A single glutamate stands out in this site, a negative charge among leucines and isoleucines. It belongs to a bacterial CBS domain-containing protein, and a binder that settles here has to satisfy greasy surface and charge together. The starting point was a 94-residue minibinder. Everything below is computed, not measured: both the structures and the binding changes come from models that judge predicted interfaces.

Target, CBS domain-containing protein: MANVQSILDQKGSAVFSISPEDALSHALLQLTEHKIGALLVLNEQGDIKGILSERDIIRHFSKKLEHLNTAQIKVREVMTTGVTYVKPHQSLEDCLQLMTAGRFRHLPVVDGEKVVGMISIGDVVKSALEERDFQIGELEHYITNAY

Starting binder: RIEEELFKALTELFERIEDLEDTNSVEALEKLTRAVDRFEAALGRFAPSVSSRSSSSSSSSSASEGVDIILLFKFIASAAKRTVDLAELLRRRR

A model of the two together, with the target as the first chain:
């Protein structure tokens, strides 16, 4: 049975992070360079301060097309606080329910006190399709509700 | 002029993303796909213009601002395209 750990085994467990005080332009370079949709936001002590996702960025600019100088926007101004996370043993259904309820596209994976990965709704959907535990219609519902 | 086309395409792109979230329809997905294509095309015309002018001017301030905007818009296009690609994947598995 596929779970969060099995997703990390397939996609890798690399976690990319940024400081809340970093410029958004730096975050965009990291997201683009690594071809990922979210960064974990950590302070100097390694405490989780938030998550900066593609949805956060889109939402920030869709409200107003002003202040487009991303070098002068700090990550903390765009990020989501109050980070929802999952554990390695949790099921694909758990992930989909959390993503749908909170409209999250990404979930950090925490084992104990340590962040061990990051998964996206795309990762979860692809894993669910491979397992054939879900009907296509059900997966389409979760995708649209998370966006 | 080129800037106006780019911002118009970007506004359309945001509207199509919201429409897809609201309706989850084949029509909304097709409209989003076209909006992404239009935005990428407009961005392609804008990006060379900014990059070329910035290099000629030797002003690092102006160059930095133009590159930052391009990076942001490329990221937005890429994010929207990932949504389209995932939705298309699900349709093909039917």
């Amino acid at each position: 049975m596929a779970n969060v750990q099995s997703i990390l085994d397939q996609k890798g467990s690399a976690v990319f992070s940024i400081s809340p005080e970093d410029a958004l332009s730096h975050a965009l370079l990291q997201l683009t360079e690594h071809k990922i949709g979210a960064l974990l936001v950590l302070n100097e002590q390694g405490d989780i301060k938030g998550i900066l996702s593609e949805r956060d960025i889109i939402r920030h600019f869709s409200k107003k097309l002003e202040h487009l100088n991303t070098a002068q926007i700090k990550v903390r101004e765009v990020m989501t606080t109050g980070v929802t996370y999952v554990k390695p043993h949790q099921s694909l259904e758990d992930c989909l329910q959390l993503m749908t309820a909170g409209r999250f596209r990404h979930l950090p994976v925490v084992d104990g006190e340590k962040v061990v990965g990051m998964i996206s709704i795309g990762d979860v959907v692809k894993s669910a399709l491979e397992e054939r535990d879900f009907q296509i219609g059900e997966l389409e519902h979760y995708i649209t509700n998370a966006y | 002029r080129i800037e106006e086309e780019l911002f118009k395409a970007l506004t359309e792109l945001f509207e199509r993303i919201e429409d897809l979230e609201d309706t989850n329809s084949v029509e909304a997905l097709e409209k989003l796909t076209r909006a992404v294509d239009r935005f990428e095309a407009a961005l392609g015309r804008f990006a060379p213009s900014v990059s070329s002018r910035s290099s000629s001017s030797s002003s690092s301030s102006s160059a930095s601002e133009g590159v930052d905007i391009i990076l942001l818009f490329k990221f937005i296009a890429s994010a929207a395209k990932r949504t389209v690609d995932l939705a298309e994947l699900l349709r093909r598995r039917r």

The glutamate is E54 of the target. Around it lie target helices carrying L28, L31, I57, I58 and F61, and loops carrying K35, L65, L68 and T70. Further along, V125 and L129 extend the greasy surface. The binder met all this with its first and third helices. On helix 1, F7 and L10 reached the L65 and L68 region, while F14 packed against I58, F61 and S62. On helix 3, L71, L72 and F75 covered the leucine-rich patch, R82 formed a salt bridge with E54, and L86 and L90 packed on V125.

Each variant below was compared with the reference, meaning the best design so far.

## E65A/L72M/L89Y

All three substitutions sat on binder helix 3. L72 was the buried one, packed on the target's L28, F61 and T70. E65 came only lightly near N69, and L89 only lightly near L129.

Introduced into the binder together, E65A/L72M/L89Y gave an affinity that was predicted to be badly compromised, so the reference stayed as it was. The model could not place this variant with confidence, which leaves no new contacts to interpret. Nor can the loss be pinned on any one of the three.

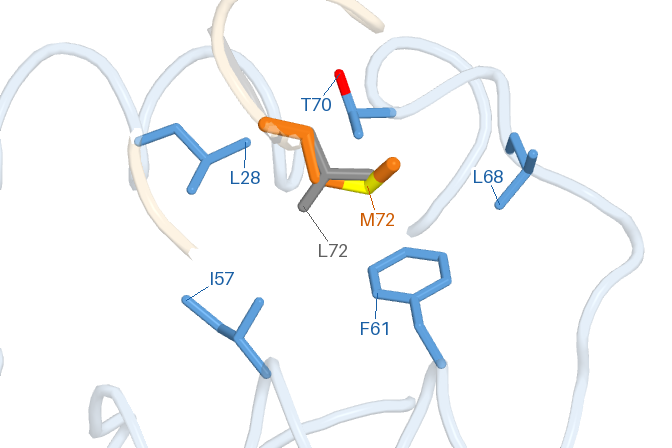
L72M on the binder, with target residues L28, I57, F61, L68 and T70; the old side chain is gray, the new one orange and the target blue. In every panel, a dashed line is a polar contact in that particular model; some don't hold up in repeat predictions, and the text doesn't count them.

## F75V

F75, on helix 3, packed its ring against the target's L28, L31, E54 and I57. Valine is still greasy but much smaller.

The predicted binding call for F75V against the target was a gain, and V75 was carried into the reference. V75 kept L28 and E54 but gave up L31 and I57. Elsewhere, the binder's I17 and I76 both came to pack on I58, while the salt bridge from binder E21 to target R105 was lost. The smaller side chain may have let neighboring residues settle closer to the target.

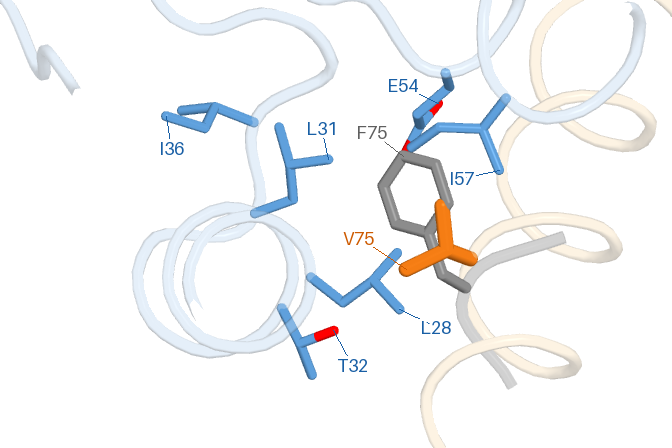
F75V on the binder, with target residues L28, L31, T32, I36, E54 and I57.

## F7R/F14I

Both substitutions fell on helix 1. F7 now touched target L68 only lightly, whereas F14 was well buried against I58, F61, S62 and L65.

In simulations of the complex, the F7R/F14I variant was predicted to bind far less favorably than the reference, and neither substitution was kept. R7 made a side-chain hydrogen bond to the backbone of L65, but I14 held on only to S62. Binder I17 also left I58. Some polar contacts appeared, including E21 with R105 again and R82 with the backbone of K35, and L90 packed on V125. Losing the aromatic bulk of F14 probably hurt, though the pair was never separated.

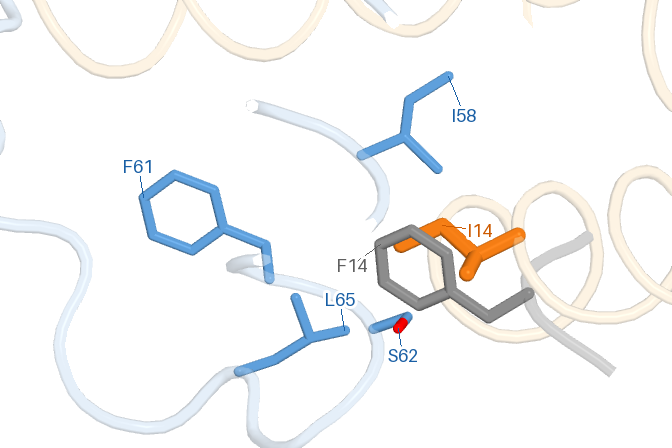
F14I on the binder, with target residues I58, F61, S62 and L65.

## T83I

T83, on helix 3, lay near target R105 without making much of it. Isoleucine swaps a small polar side chain for a larger greasy one.

Predicted engagement of the target by the T83I variant intensified, and I83 joined the reference. Yet I83 itself made no lasting contact in this model. The changes were elsewhere: E21 regained its salt bridge with R105, R93 packed on I136, and F14 let go of L65. The restored charge pair may have helped, but the contacts do not fully explain the gain.

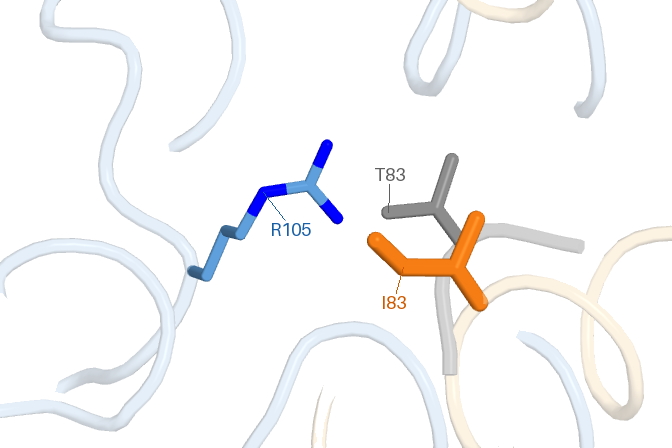
T83I on the binder, with target residue R105.

## L72F

Here L72 was changed alone. In the reference it packed on the target's L28, F61 and T70, and phenylalanine offered a larger, flat, equally greasy replacement.

Following L72F, the binder was predicted to bind the target more weakly, so leucine stayed. F72 kept F61 and picked up I57 and L68, but lost L28 and T70. F14 regained L65, while R94 left I136. The ring is probably too bulky to fill the space leucine occupied.

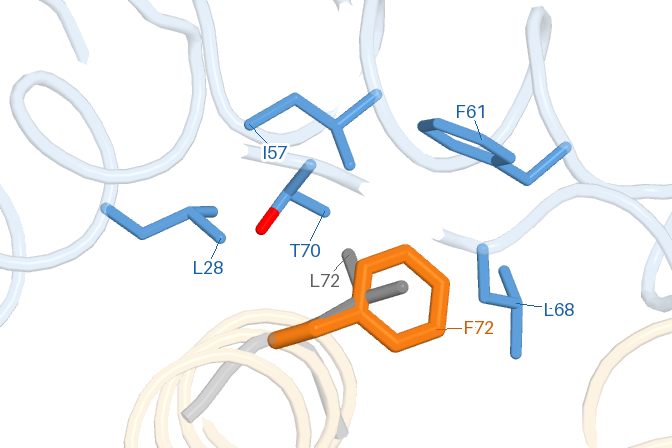
L72F on the binder, with target residues L28, I57, F61, L68 and T70.

## R93Q

R93, near the end of helix 3, had mixed surroundings. Its side chain made a hydrogen bond to the backbone of target L129 and packed on L129 and I136, but it also sat close to R132, a like charge.

Introduced into the binder, R93Q gave a predicted affinity that was conserved, and the reference kept its arginine. Q93 still packed on L129 and I136 but no longer made the hydrogen bond, and L86 added a contact with G122. Relief from the neighboring positive charge may have roughly offset the lost bond.

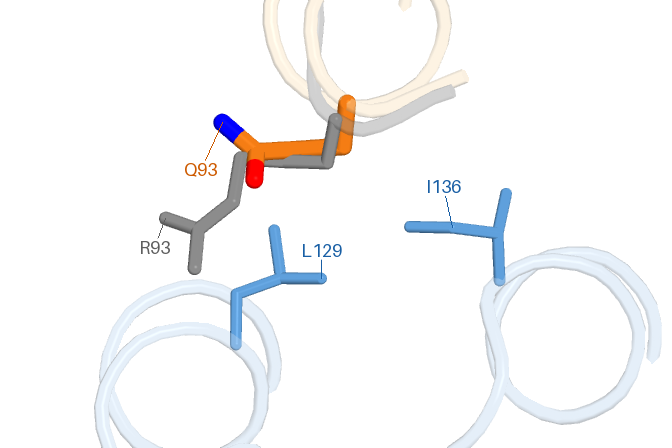
R93Q on the binder, with target residues L129 and I136.

## F73W

F73, on helix 3, only grazed target L68. Tryptophan is larger and still aromatic.

The predicted binding call for F73W against the target was a large loss, and F73 remained. W73 did pack on L68, L86 reached G122 and L90 reached L129, but L71 lost its hold on L28. The extra bulk may have disturbed the leucines nearby, a cost that the added contacts did not repay.

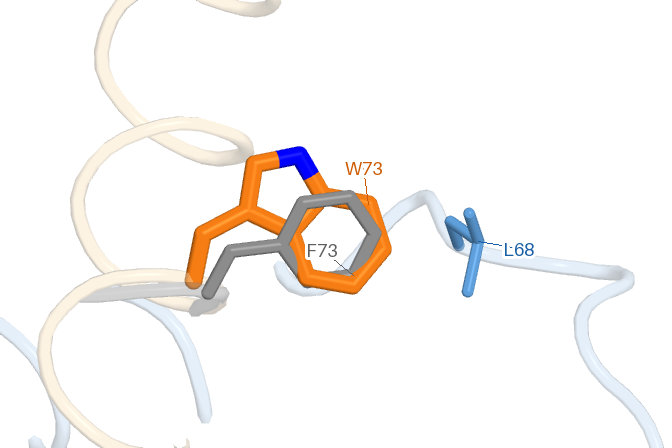
F73W on the binder, with target residue L68.

## D68H/R93L

This variant returned to position 93 and added a change at the other end of helix 3. D68 lay lightly near the target's S25, L28, T70 and A71. R93 had the contacts described above, including the nearby R132.

In simulations of the complex, the D68H/R93L variant was predicted to bind more favorably than the reference, and both substitutions were carried forward. H68 packed on S25. L93 packed on L129, and its backbone made a hydrogen bond to R132. F7 gained L65, L86 gained I121 and R92 gained L129, while I76 left I58, L86 left I143 and L90 left L139. Leucine plausibly suits greasy L129 better than a polar side chain does, but the two substitutions cannot be credited separately.

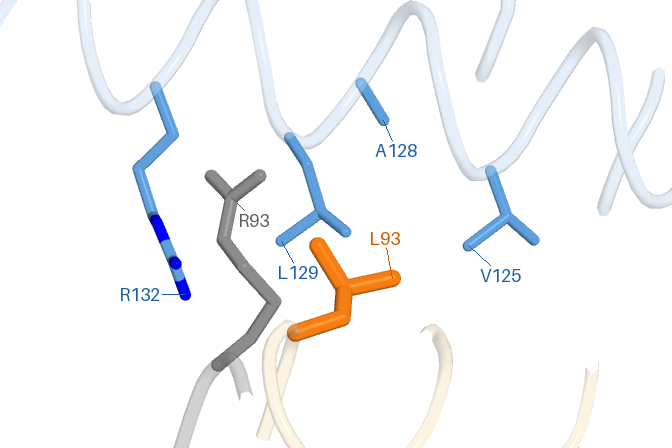
R93L on the binder, with the old binder laid onto the new pose and target residues V125, A128, L129 and R132.

## E4P/F7M/E21D

All three substitutions were on helix 1. E4 touched nothing on the target. F7 packed on L65 and L68, and E21 made salt bridges with both R55 and R105.

Predicted engagement of the target by the E4P/F7M/E21D variant intensified, and all three became part of the reference. P4 still touched nothing, M7 kept only L65, and D21 kept only R55. Elsewhere, E65 packed on N69, F73 on L68 and R82 on I36, while V75 left E54 and L93 lost its backbone bond to R132. Aspartate keeps the negative charge on a shorter side chain, which may be why one arginine partner remained. The contacts do not show which substitution brought the gain.

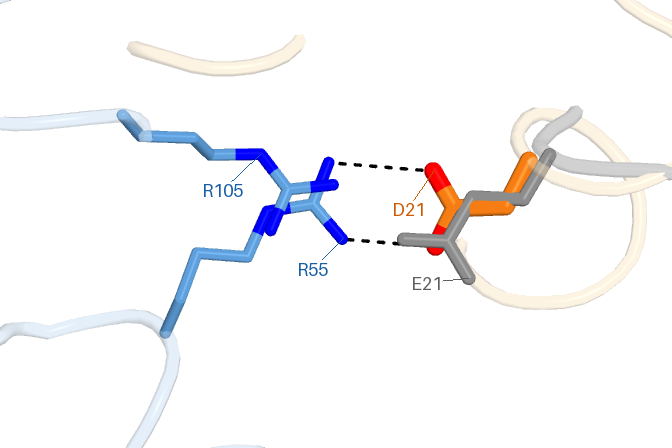
E21D on the binder, with target residues R55 and R105.

## F73S/L86R

Two greasy residues of helix 3 became polar. F73 now packed on target L68, and L86 packed on V125.

Following F73S/L86R, the binder was predicted to bind the target more weakly, and the reference kept both original residues. S73 made no lasting contact, while R86 traded V125 for I121 and G122. M7 gained L68, and L93 gained A128 and a backbone hydrogen bond to R132, but E65 lost N69, H68 lost S25 and L71 lost T32. Polar side chains probably serve this greasy surface poorly, though the pair leaves the blame shared.

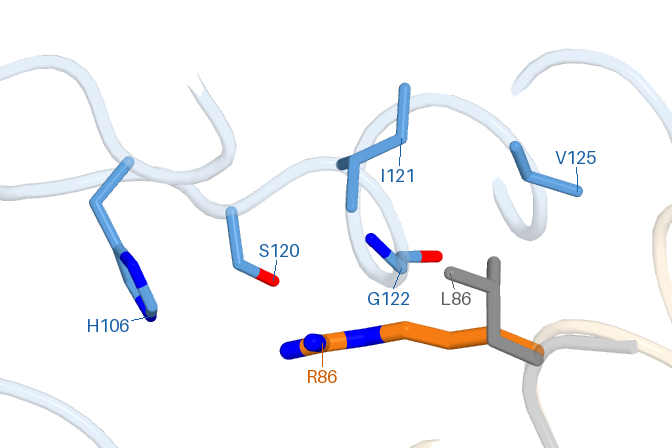
L86R on the binder, with target residues H106, S120, I121, G122 and V125.

## H68N

H68 packed on target S25. Asparagine is smaller and also polar.

Introduced into the binder, H68N gave a predicted affinity that was conserved, so histidine stayed. N68 only hovered near S25, L28, T70 and A71. The histidine's packing on S25 therefore seems to contribute little by itself.

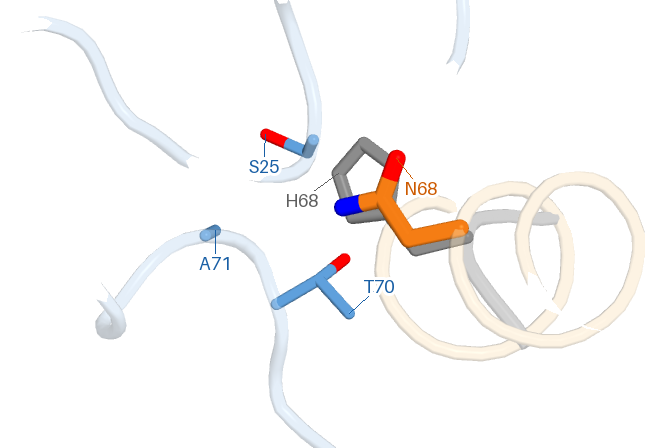
H68N on the binder, with target residues S25, T70 and A71.

## F14W

F14, on helix 1, packed on the target's I58, F61, S62 and L65. This time the replacement was a larger aromatic.

The predicted binding call for F14W against the target was a large loss, and phenylalanine stayed. W14 kept I58 and S62 but lost F61 and L65. L89 gained K126, and E65 lost N69. Tryptophan is probably too large for this spot.

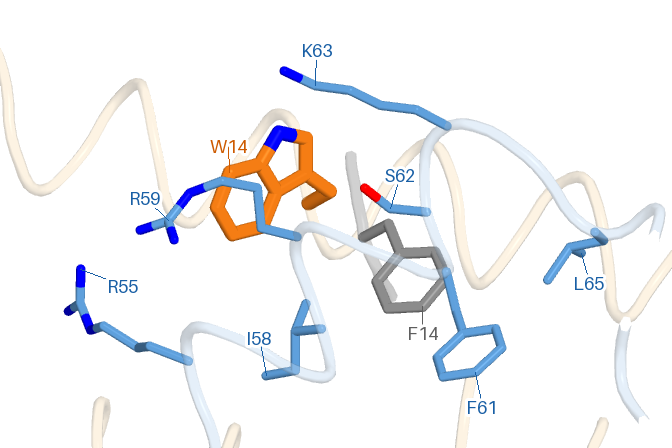
F14W on the binder, with target residues R55, I58, R59, F61, S62, K63 and L65.

## R53A

R53 sits on helix 2, away from the target, and touched none of it. Alanine removes both its length and its charge.

In simulations of the complex, the R53A variant was predicted to bind as favorably as the reference, which was left unchanged. A53 also touched nothing, and the only shift was a backbone hydrogen bond from L93 to R132. A position this remote probably has little direct say in binding.

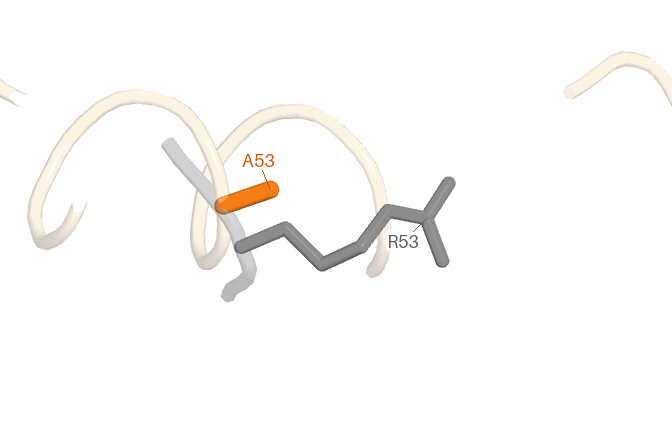
R53A on the binder, with no target residue close enough to be drawn.

## S78T

S78, on helix 3, came lightly near target E54. Threonine keeps the hydroxyl and adds a methyl group.

Predicted engagement of the target by the S78T variant persisted unchanged, and serine was retained. T78 stayed just as lightly near E54, while R82 lost its hydrogen bond to the backbone of K35 and its packing on I36. Such a small change in size probably matters little here.

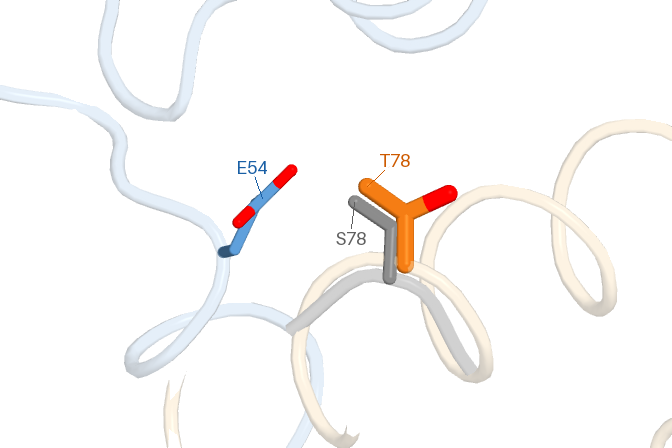
S78T on the binder, with target residue E54.

## S60P

S60 lies in a binder loop and had no contact with the target. Proline is more rigid and lacks the hydroxyl.

Following S60P, the binder was predicted to bind the target as strongly as before, and the reference kept S60. P60 touched nothing either, consistent with a loop that plays no direct part in the interface.

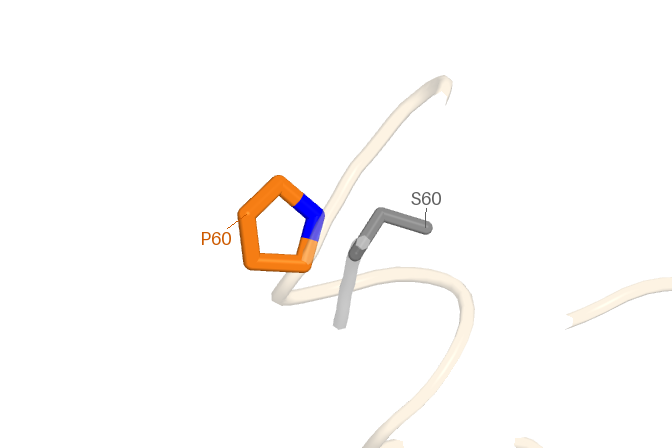
S60P on the binder, with no target residue close enough to be drawn.

## The best design

The best design was the E4P/F7M/E21D variant, which also carried F75V, T83I, D68H and R93L. It was predicted to bind far better than the starting binder.

Final binder: RIEPELMKALTELFERIEDLDDTNSVEALEKLTRAVDRFEAALGRFAPSVSSRSSSSSSSSSASEGVHIILLFKVIASAAKRIVDLAELLRRLR

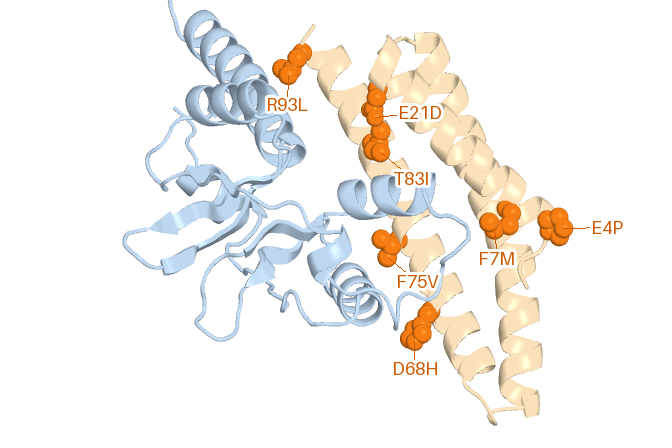
The whole final complex, with the target pale blue, the binder pale orange and the side chains that differ from the start shown as orange spheres.

## What this target wants from a binder

The predictions favor a greasy core of well-judged size. At position 14, phenylalanine suits the surface formed by I58, F61, S62 and L65; tryptophan fared far worse, and so did isoleucine, though that came alongside F7R. At 72, leucine is favored over phenylalanine against L28, F61 and T70, while methionine was tried only in a group that failed to give a clear pose. At 75, compact valine is favored over phenylalanine.

Phenylalanine at 73 is best left alone: tryptophan was much worse, and serine was worse in company with L86R. That same pairing argues, less firmly, for keeping a greasy residue at 86 beside V125. At 93, leucine against L129 looks promising, but its gain came with D68H, and glutamine merely matched arginine.

Charge belongs where it has a partner. In the final model, binder R82 pairs with E54 and D21 with R55. Position 68 tolerates histidine or asparagine, while 53 and 60 offer little direct leverage. Above all, the predictions caution against oversized aromatics in the core, and against assuming that an added contact means stronger binding.